Target, RCK N-terminal domain-containing protein from Campylobacter sputorum: MQIIGDRLINYEPLTYTKNPSNLHEHIVFDYDEKNIQLALNSNLKFSLIVNDSYEAIMANALGAKFIIIKNENIIHEIQNLATYYLFDSKIAMIVNDKNDILRAIKLRIDAVIYRRAIKNGNF

Starting antibody Fv, numbered sequentially along each chain: VH: QVQLQQSGAELVRAGSSVKMSCKASGYTFTDYFMNWVKQRPGQGLEWIGYIFPNSAFTSYNEKFKGKTTLTVDRSSSTAYMQLRSLTSEDAAVYFCARDPEPAEEGEEEEEDSWGQGTTLTVSS VL: DIQMTQTTSSLSASLGDRVTISCRASQDVDDYLNWYQQKPDGTVKLLIYYTDRLHSGVPSRFSGSGSGTDYSLTISNLEHEDIATYFCQQSDISPETFGGGTKLEIK

Here is the predicted structure of the unmutated complex.
């Protein structure tokens, strides 16, 4: 499990935005084809918040660093896809505390991202 | 209680450099972005950039990239801003300002998310 | 860069009044819009972040609203301590940018 935002582990912060433009850092946004095209055209490092298996498959094919899942009910389905199709993208959860980490362990998630690691991360 | 204490006023000769400090207390220093802001007399506020104290990762307003260097000392919970090649354009009040997020982790409530400002005067 | 426009540079009001200060962004800033108060002595305080979230310790007579490109700060029941300059700021798109400020005076 990769851990982003632990106080003992140095990390580069992520920035949440709905309008990826003129950014040169690791951005996080909701799956949206227009904004994905903007990020690709600017050669930005990006991660995507996805709501279903279609968006997860596309996010991996488009080169997202993390595939962030907020709805825990779809995590198992998407993890099965990531294993079967050998995703390069890591399946991730946003976490706030140790209890969230323990839950992520039970879900066998690839990565956890502390909310404090995400600028503008109140989505 | 959150507090940002900035270093005292500076009078510095044109062409030289200055380094000012911002000491944080009352919260987990490494959890919050630290911004720096410039205010020239009688003018608005101008964002210089931020530093993320955990990794020392910086993001600068392009206007300030060649002018400023942001650093931190995690052991003393202190942020620093260095200005180089000073001109009269650099004479201003400079603030450090903690980002308003992520306050939801049960960190102590903020009362002073901005420092008191450091006045820089540049002499010819 | 995103331009933040506060078209009213100075505003006069009476004690107990309700005042509204407007801020317009040159493009959608997705509610990442903050409001700051600068007192005459130069001290700056955060009032509102993320459009409508009241910062800790800020009186409830302050409120924020808006979306997209148009945002507002409202001060209800104006008090003498509210004599200040008020700035908006967007934090969605780098570089972060501030409005020009609205100076509030009590007549």
């Amino acid at each position: 499990m990769q851990i982003i935002g632990d106080r003992l582990i140095n990390y580069e912060p992520l920035t949440y935005t709905k309008n990826p433009s003129n950014l040169h850092e690791h951005i996080v946004f909701d799956y949206d084809e227009k904004n994905i095209q903007l990020a690709l055209n600017s050669n930005l490092k990006f991660s995507l918040i996805v709501n279903d298996s279609y968006e997860a498959i596309m996010a991996n094919a488009l080169g997202a660093k993390f595939i962030i899942i907020k709805n825990e009910n779809i995590i198992h389905e998407i993890q099965n896809l990531a294993t079967y199709y050998l995703f390069d993208s890591k399946i991730a959860m946003i976490v706030n505390d140790k209890n969230d980490i323990l839950r992520a362990i039970k879900l066998r998630i690839d990565a956890v991202i502390y909310r404090r690691a995400i600028k503008n991360g109140n989505f | 209680q959150v507090q940002l204490q900035q270093s005292g006023a500076e009078l510095v000769r044109a062409g030289s450099s200055v380094k000012m400090s911002c000491k944080a207390s009352g919260y987990t220093f490494t959890d919050y972005f630290m911004n720096w802001v410039k205010q020239r007399p009688g003018q608005g506020l101008e964002w210089i950039g931020y530093i993320f104290p955990n990794s020392a990762f910086t993001s600068y307003n392009e206007k300030f990239k060649g002018k400023t260097t942001l650093t931190v000392d995690r052991s003393s919970s202190t942020a620093y801003m260095q200005l180089r090649s000073l001109t009269s354009e650099d004479a201003a009040v400079y603030f450090c300002a903690r980002d308003p997020e992520p306050a939801e982790e049960g960190e102590e409530e903020e009362e002073d998310s901005w420092g008191q400002g450091t006045t820089l005067t540049v002499s010819s | 860069d995103i331009q933040m426009t506060q078209t009213t540079s100075s505003l006069s009001a009476s004690l107990g009044d309700r005042v509204t200060i407007s801020c317009r962004a040159s493009q959608d800033v997705d509610d990442y819009l903050n409001w700051y108060q600068q007192k005459p002595d130069g001290t700056v305080k955060l009032l509102i972040y993320y459009t409508d979230r009241l910062h800790s310790g800020v009186p409830s007579r302050f409120s924020g609203s808006g979306s997209g490109t148009d945002y507002s700060l409202t001060i209800s029941n104006l008090e003498h301590e509210d004599i200040a300059t008020y700035f908006c700021q967007q934090s969605d798109i780098s570089p972060e940018t501030f409005g020009g400020g609205t100076k509030l005076e009590i007549k």

All structures and effects on binding were computed predictions, not measurements.

## Step 1: CDR-H3 and CDR-L2

Heavy E101L, heavy E104N and light R53P were together predicted to destabilize the complex. Heavy E101 had hydrogen-bonded to target N122, light R53 had rested against it, and heavy E104 had grazed target N96. The variant could not be placed reliably, so the cause stayed unclear.

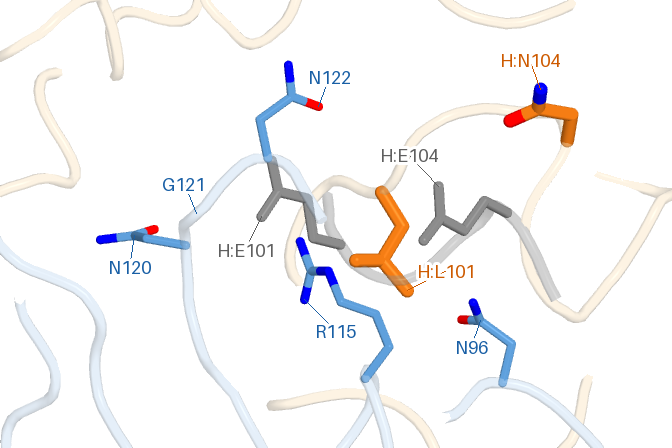
Heavy E101L and E104N near target N96, R115 and N122, with old side chains gray, new ones orange and target residues blue. The close-ups each come from a single predicted structure, whose polar contacts are dashed; a bond that most other predictions lack is treated as absent in the text.

## Step 2: Light 91

With light S91R, predicted affinity was much lower. The serine's backbone had hydrogen-bonded to target N120. No dependable pose emerged, but a long cation may fit poorly beside target K119.

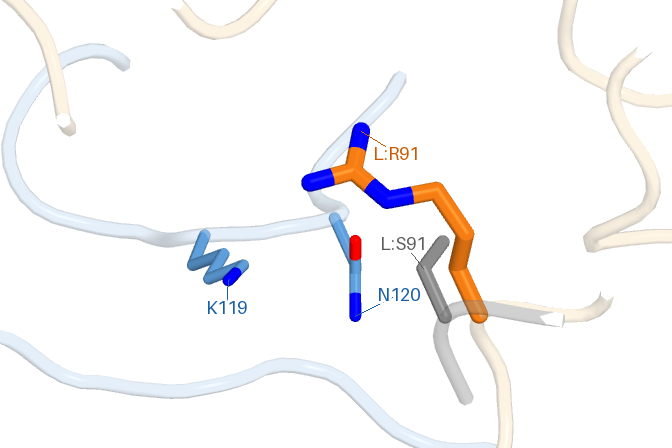
Light S91R with target K119 and N120.

## Step 3: Heavy 31 and light 93

Pairing heavy D31E with light I93N was predicted to destabilize the complex strongly. The aspartate had formed salt bridges with target R7 and R116, and the isoleucine had lain against target N19. Glutamate kept the charge with a longer reach, but the uncertain pose left neither mutation interpretable.

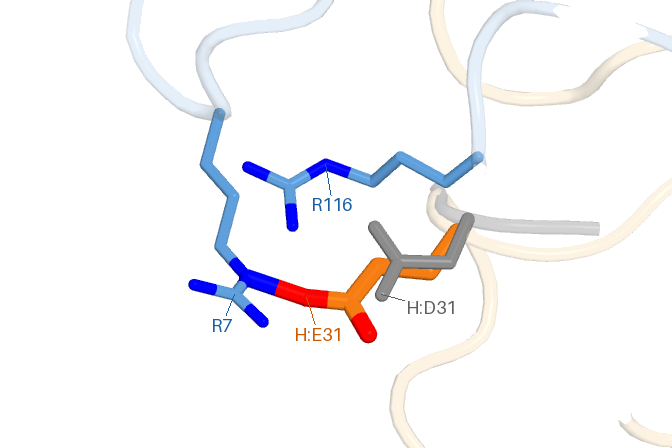
Heavy D31E with target R7 and R116.

## Step 4: Light 30

Light D30T gave much higher predicted affinity and became the working design. Threonine still packed against target K18, without the aspartate's salt bridge. Across the interface, heavy N54 moved its hydrogen bond from the backbone of target Y11 to that of D6. These contacts did not readily explain the gain, though a small neutral residue may let the loop settle better.

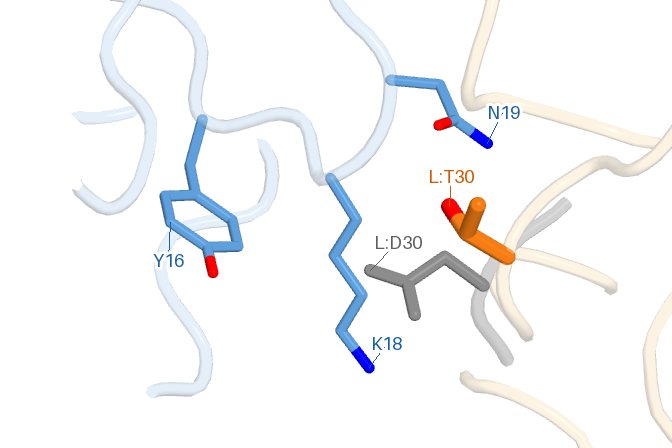
Light D30T with target Y16, K18 and N19.

## Step 5: Heavy 35 and 52, light 94

Heavy N35H, heavy F52L and light S94N were predicted to stabilize the complex, and all were kept. In CDR-H2, leucine lay against target Y11 and P13, where phenylalanine had met P13 and A117. Heavy N54 regained its bond to target Y11, while heavy D99 lost its salt bridge to target K119. The new histidine and asparagine only brushed the target. A better fit for leucine was plausible but was not tested alone.

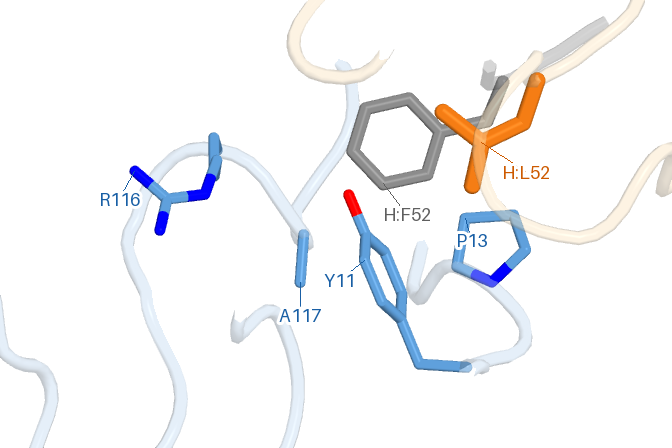
Heavy F52L with target Y11, P13 and A117.

## Step 6: Heavy 54, light 32 and 94

Introducing heavy N54F, light Y32F and light N94F lowered predicted affinity sharply. Heavy N54 and light Y32 had hydrogen-bonded to the backbone of target Y11 and N120, respectively, while light N94 had made little contact. Phenylalanine side chains cannot form such bonds, a possible cause, although no trustworthy pose was found.

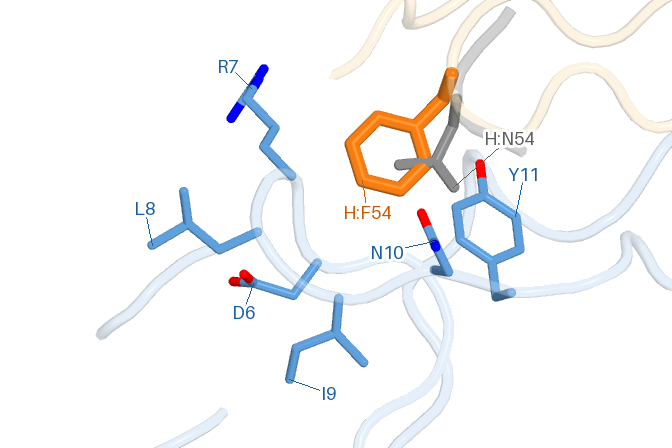
Heavy N54F beside target D6 through Y11.

## Step 7: Light 93

Light I93Q was predicted to stabilize the complex and joined the working design. Isoleucine had by then been packing against target N22. Glutamine kept that contact and added a hydrogen bond, suggesting that this polar loop favored an amide over a hydrocarbon.

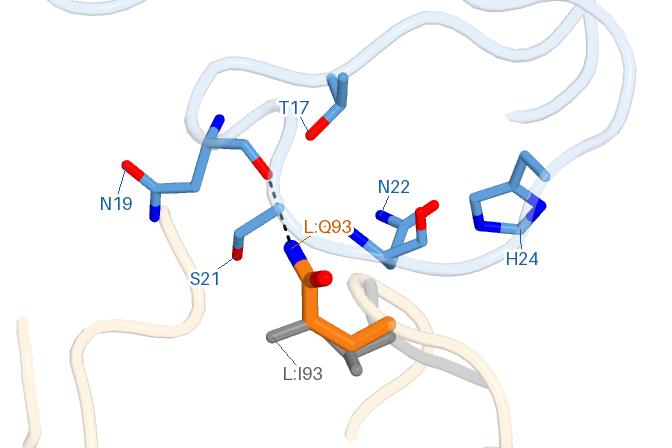
Light I93Q with target T17, N19 and N22.

## Step 8: Heavy 55 and 57, light 91

Predicted affinity fell steeply with heavy S55T, heavy F57M and light S91K. Heavy S55 had bonded to the backbone of target Y11, and heavy F57 had covered target E12, P13 and E25. As in step 2, a cation at light 91 came with an unresolved pose, though the heavy mutations could also have contributed.

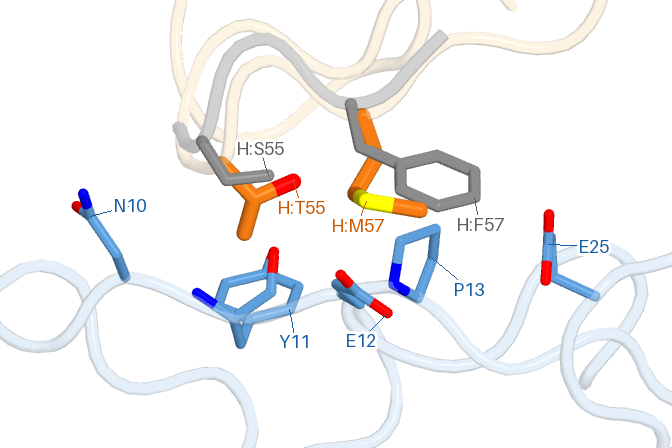
Heavy F57M and S55T, laid onto the earlier design's pose, with target Y11, E12, P13 and E25.

## Step 9: Heavy 101 and light 32

Heavy E101N with light Y32N raised predicted affinity, and both were carried forward. Heavy 101 left target N122 to pack against N120 and bond to the backbone of G121. Light 32 exchanged its bond to the backbone of target N120 for bonds to those of Y16 and G121. Heavy E104 also gained a salt bridge with target R7, and light T30 reached target Y16 and T17. The compact amides probably allowed a closer approach, though their contributions were not separated.

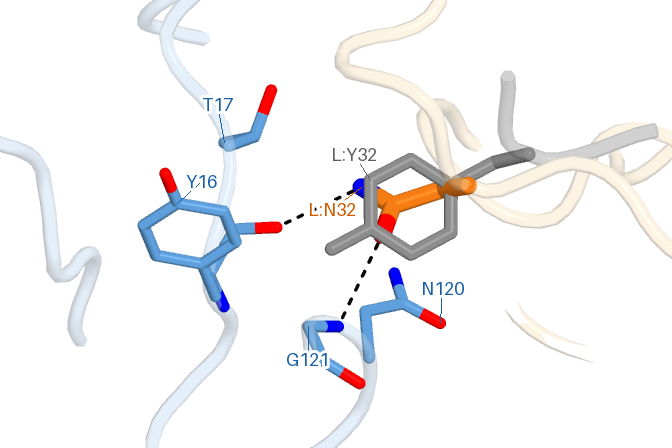
Light Y32N with target Y16, N120 and G121.

## Step 10: Light 29, 30 and 92

Light V29H, T30N and D92Y were predicted to destabilize the complex severely. The histidine made no lasting contact. Light T30 had spanned target Y16 through N19, whereas asparagine held only K18. Tyrosine at light 92 kept a bond to target T17 but traded those to N19 and H24 for K18 and N120. The larger residues seemed to disrupt a closely fitted polar network.

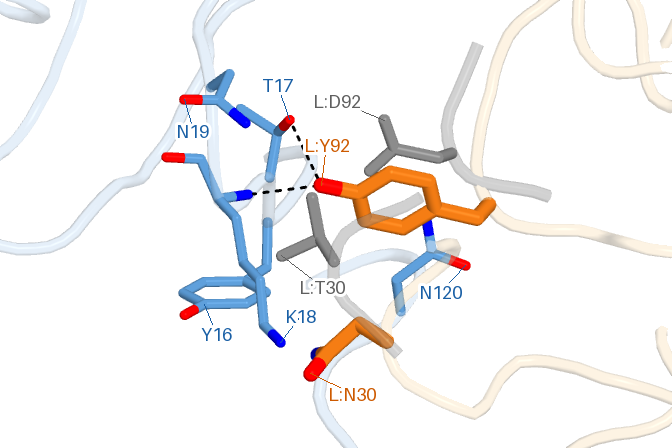
Light D92Y and T30N with target T17, K18, N19 and N120.

## Step 11: Heavy 30 and light 91

For heavy T30L plus light S91D, predicted affinity was lower. Heavy 30 stayed peripheral. Light 91 kept its backbone bond to target N120 but lost the one serine's hydroxyl had been making, and heavy N101 shifted its bonding from target G121 to N120 and N122. Along with the earlier cations, this suggested that light 91 suited a small, uncharged residue.

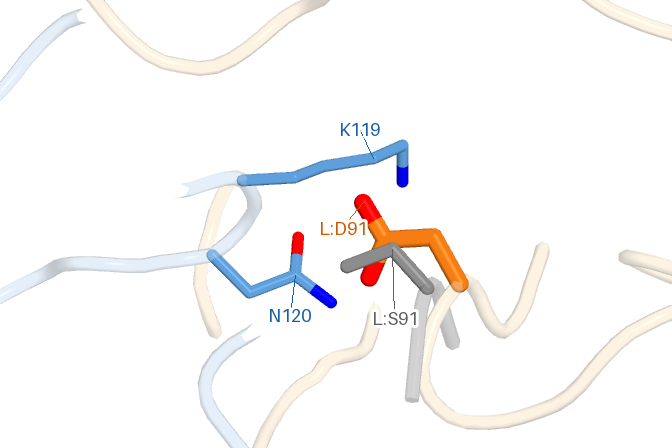
Light S91D with target K119 and N120.

## Step 12: Heavy 28, 33 and 54

The combination of heavy T28Y, F33W and N54L was predicted to destabilize the complex. Heavy 28 stayed against target R7. Tryptophan kept phenylalanine's contacts with target P13 and K119, added A117 and I118, and bonded to the backbone of R116. However, both heavy 54 and heavy S55 lost their bonds to the backbone of target Y11, which may have outweighed the extra packing.

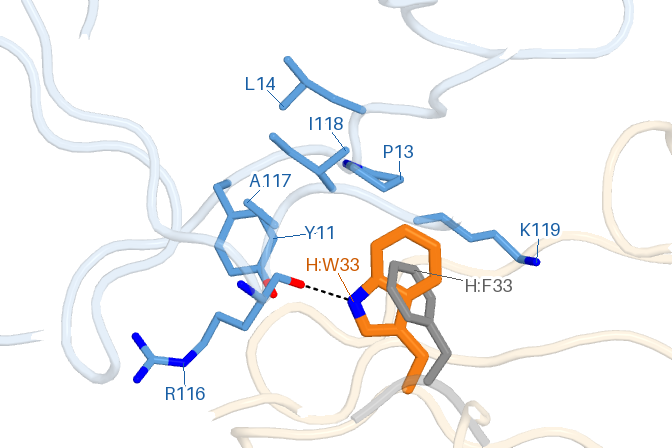
Heavy F33W with target P13 and R116 through K119.

## Step 13: Heavy 54 and light 32

Heavy N54R and light N32F brought a large drop in predicted affinity. Arginine bonded to target N10 and the backbone of R7 in place of Y11. Phenylalanine packed against target Y16 and N120 but gave up asparagine's bonds to the backbone of Y16 and G121. Neither replacement appeared to make up for what the short amides had provided.

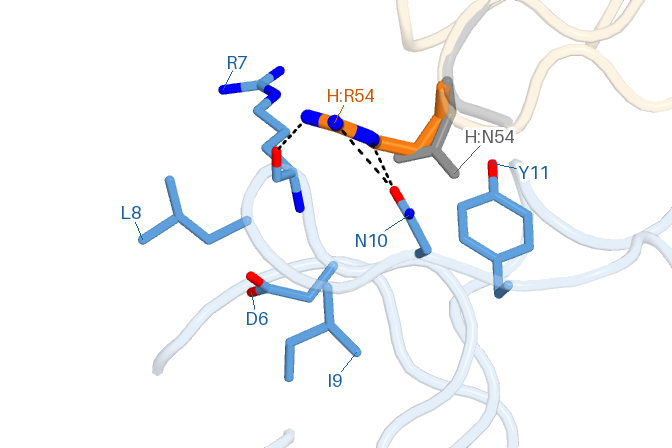
Heavy N54R with target R7, N10 and Y11.

## Step 14: Heavy 52, light 30 and 93

Predicted affinity was far lower after heavy L52F, light T30D and light Q93G. Phenylalanine lost contact with target Y11. Aspartate restored the salt bridge to target K18 but surrendered threonine's wider contacts, consistent with step 4. Glycine removed the bonds that glutamine had by then formed with target T17 and the backbone of N19.

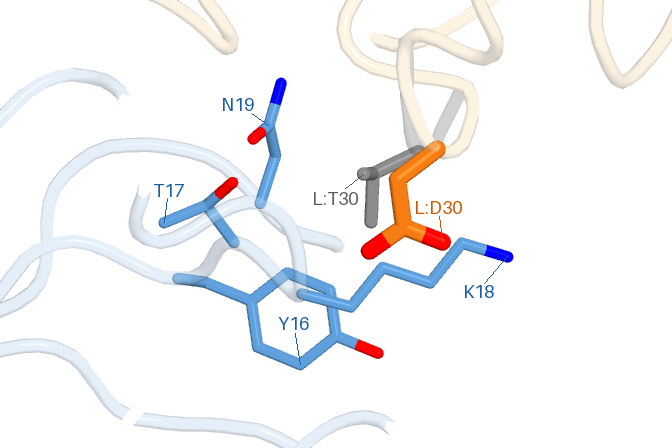
Light T30D with target Y16 through N19.

## Step 15: Heavy 54

On its own, heavy N54F was predicted to destabilize the complex markedly. The ring packed against target R7, I9, N10 and Y11 but lost asparagine's bond to the Y11 backbone. Together with the leucine and arginine variants, this implied that a short hydrogen-bonding side chain mattered more here than broad contact.

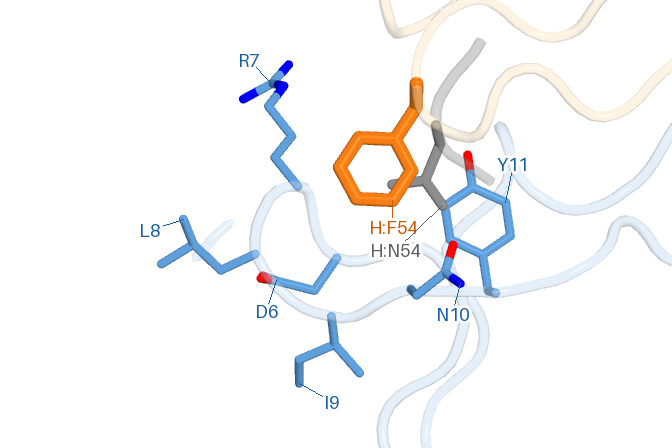
Heavy N54F with target R7, I9, N10 and Y11.

## Step 16: Light 93

Light Q93H left predicted affinity much lower. Histidine rested against target N22 without glutamine's bonds to T17 and N19. Light D28 and T30 also lost contacts with that loop, although light D31 gained a salt bridge to target K18. The ring probably could not match the flexible amide's geometry.

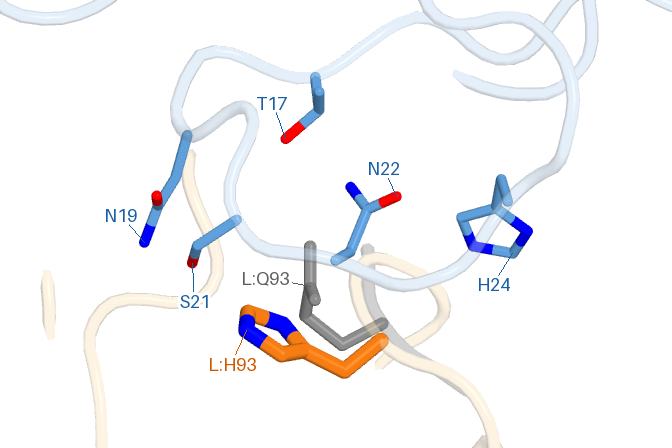
Light Q93H with target T17, N19 and N22.

## Step 17: Light 92

A strong destabilization of the complex was predicted for light D92N. Aspartate had hydrogen-bonded to target T17 and N19 and, through its backbone, to H24. Asparagine barely reached the target, and heavy N101 lost its hold on target N120 and G121. With size nearly unchanged, the charge or the two accepting oxygens were probably what mattered.

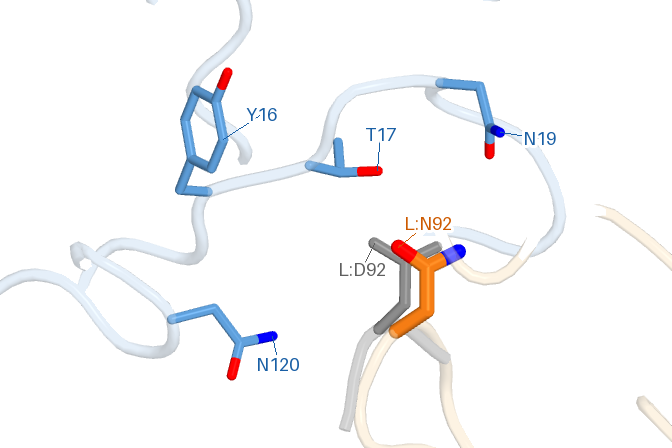
Light D92N with target T17, N19 and N120.

## The resulting design

The best design came from step 9 and carried heavy N35H, F52L and E101N with light D30T, Y32N, I93Q and S94N. Its modelled interface was confident, and its predicted affinity was much higher than at the start.

Final sequence: VH: QVQLQQSGAELVRAGSSVKMSCKASGYTFTDYFMHWVKQRPGQGLEWIGYILPNSAFTSYNEKFKGKTTLTVDRSSSTAYMQLRSLTSEDAAVYFCARDPNPAEEGEEEEEDSWGQGTTLTVSS VL: DIQMTQTTSSLSASLGDRVTISCRASQDVTDNLNWYQQKPDGTVKLLIYYTDRLHSGVPSRFSGSGSGTDYSLTISNLEHEDIATYFCQQSDQNPETFGGGTKLEIK

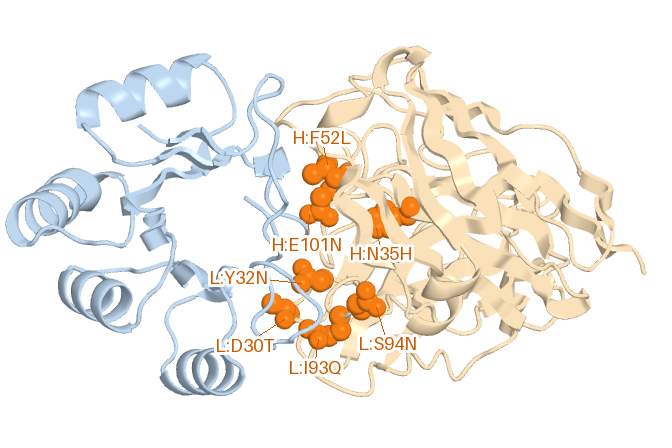
The whole final complex, with the target pale blue, the binder pale orange and side chains that differ from the start as orange spheres.

## What this target wants

The predictions favored precise hydrogen bonding to the target's loops. Along target Y16 through N19, that meant threonine at light 30, aspartate at light 92 and glutamine at light 93. At target Y11, it meant asparagine at heavy 54, beside heavy S55. Around target N120 and G121, they favored serine at light 91 and, as a pair, asparagines at light 32 and heavy 101.

Heavy F33, L52 and F57 supplied hydrophobic packing around target P13. Acidic residues met the basic ones, with heavy D31, E104 and E105 at target R7, R115 and R116, light D28 at target K18, and light E96 at target K119. Most of these were not tested individually.

The predictions argued against bulk at heavy 54, charge at light 91, aspartate at light 30, and even the near matches asparagine at light 92 and histidine at light 93. Extra packing or a new salt bridge tended not to compensate for lost hydrogen bonds.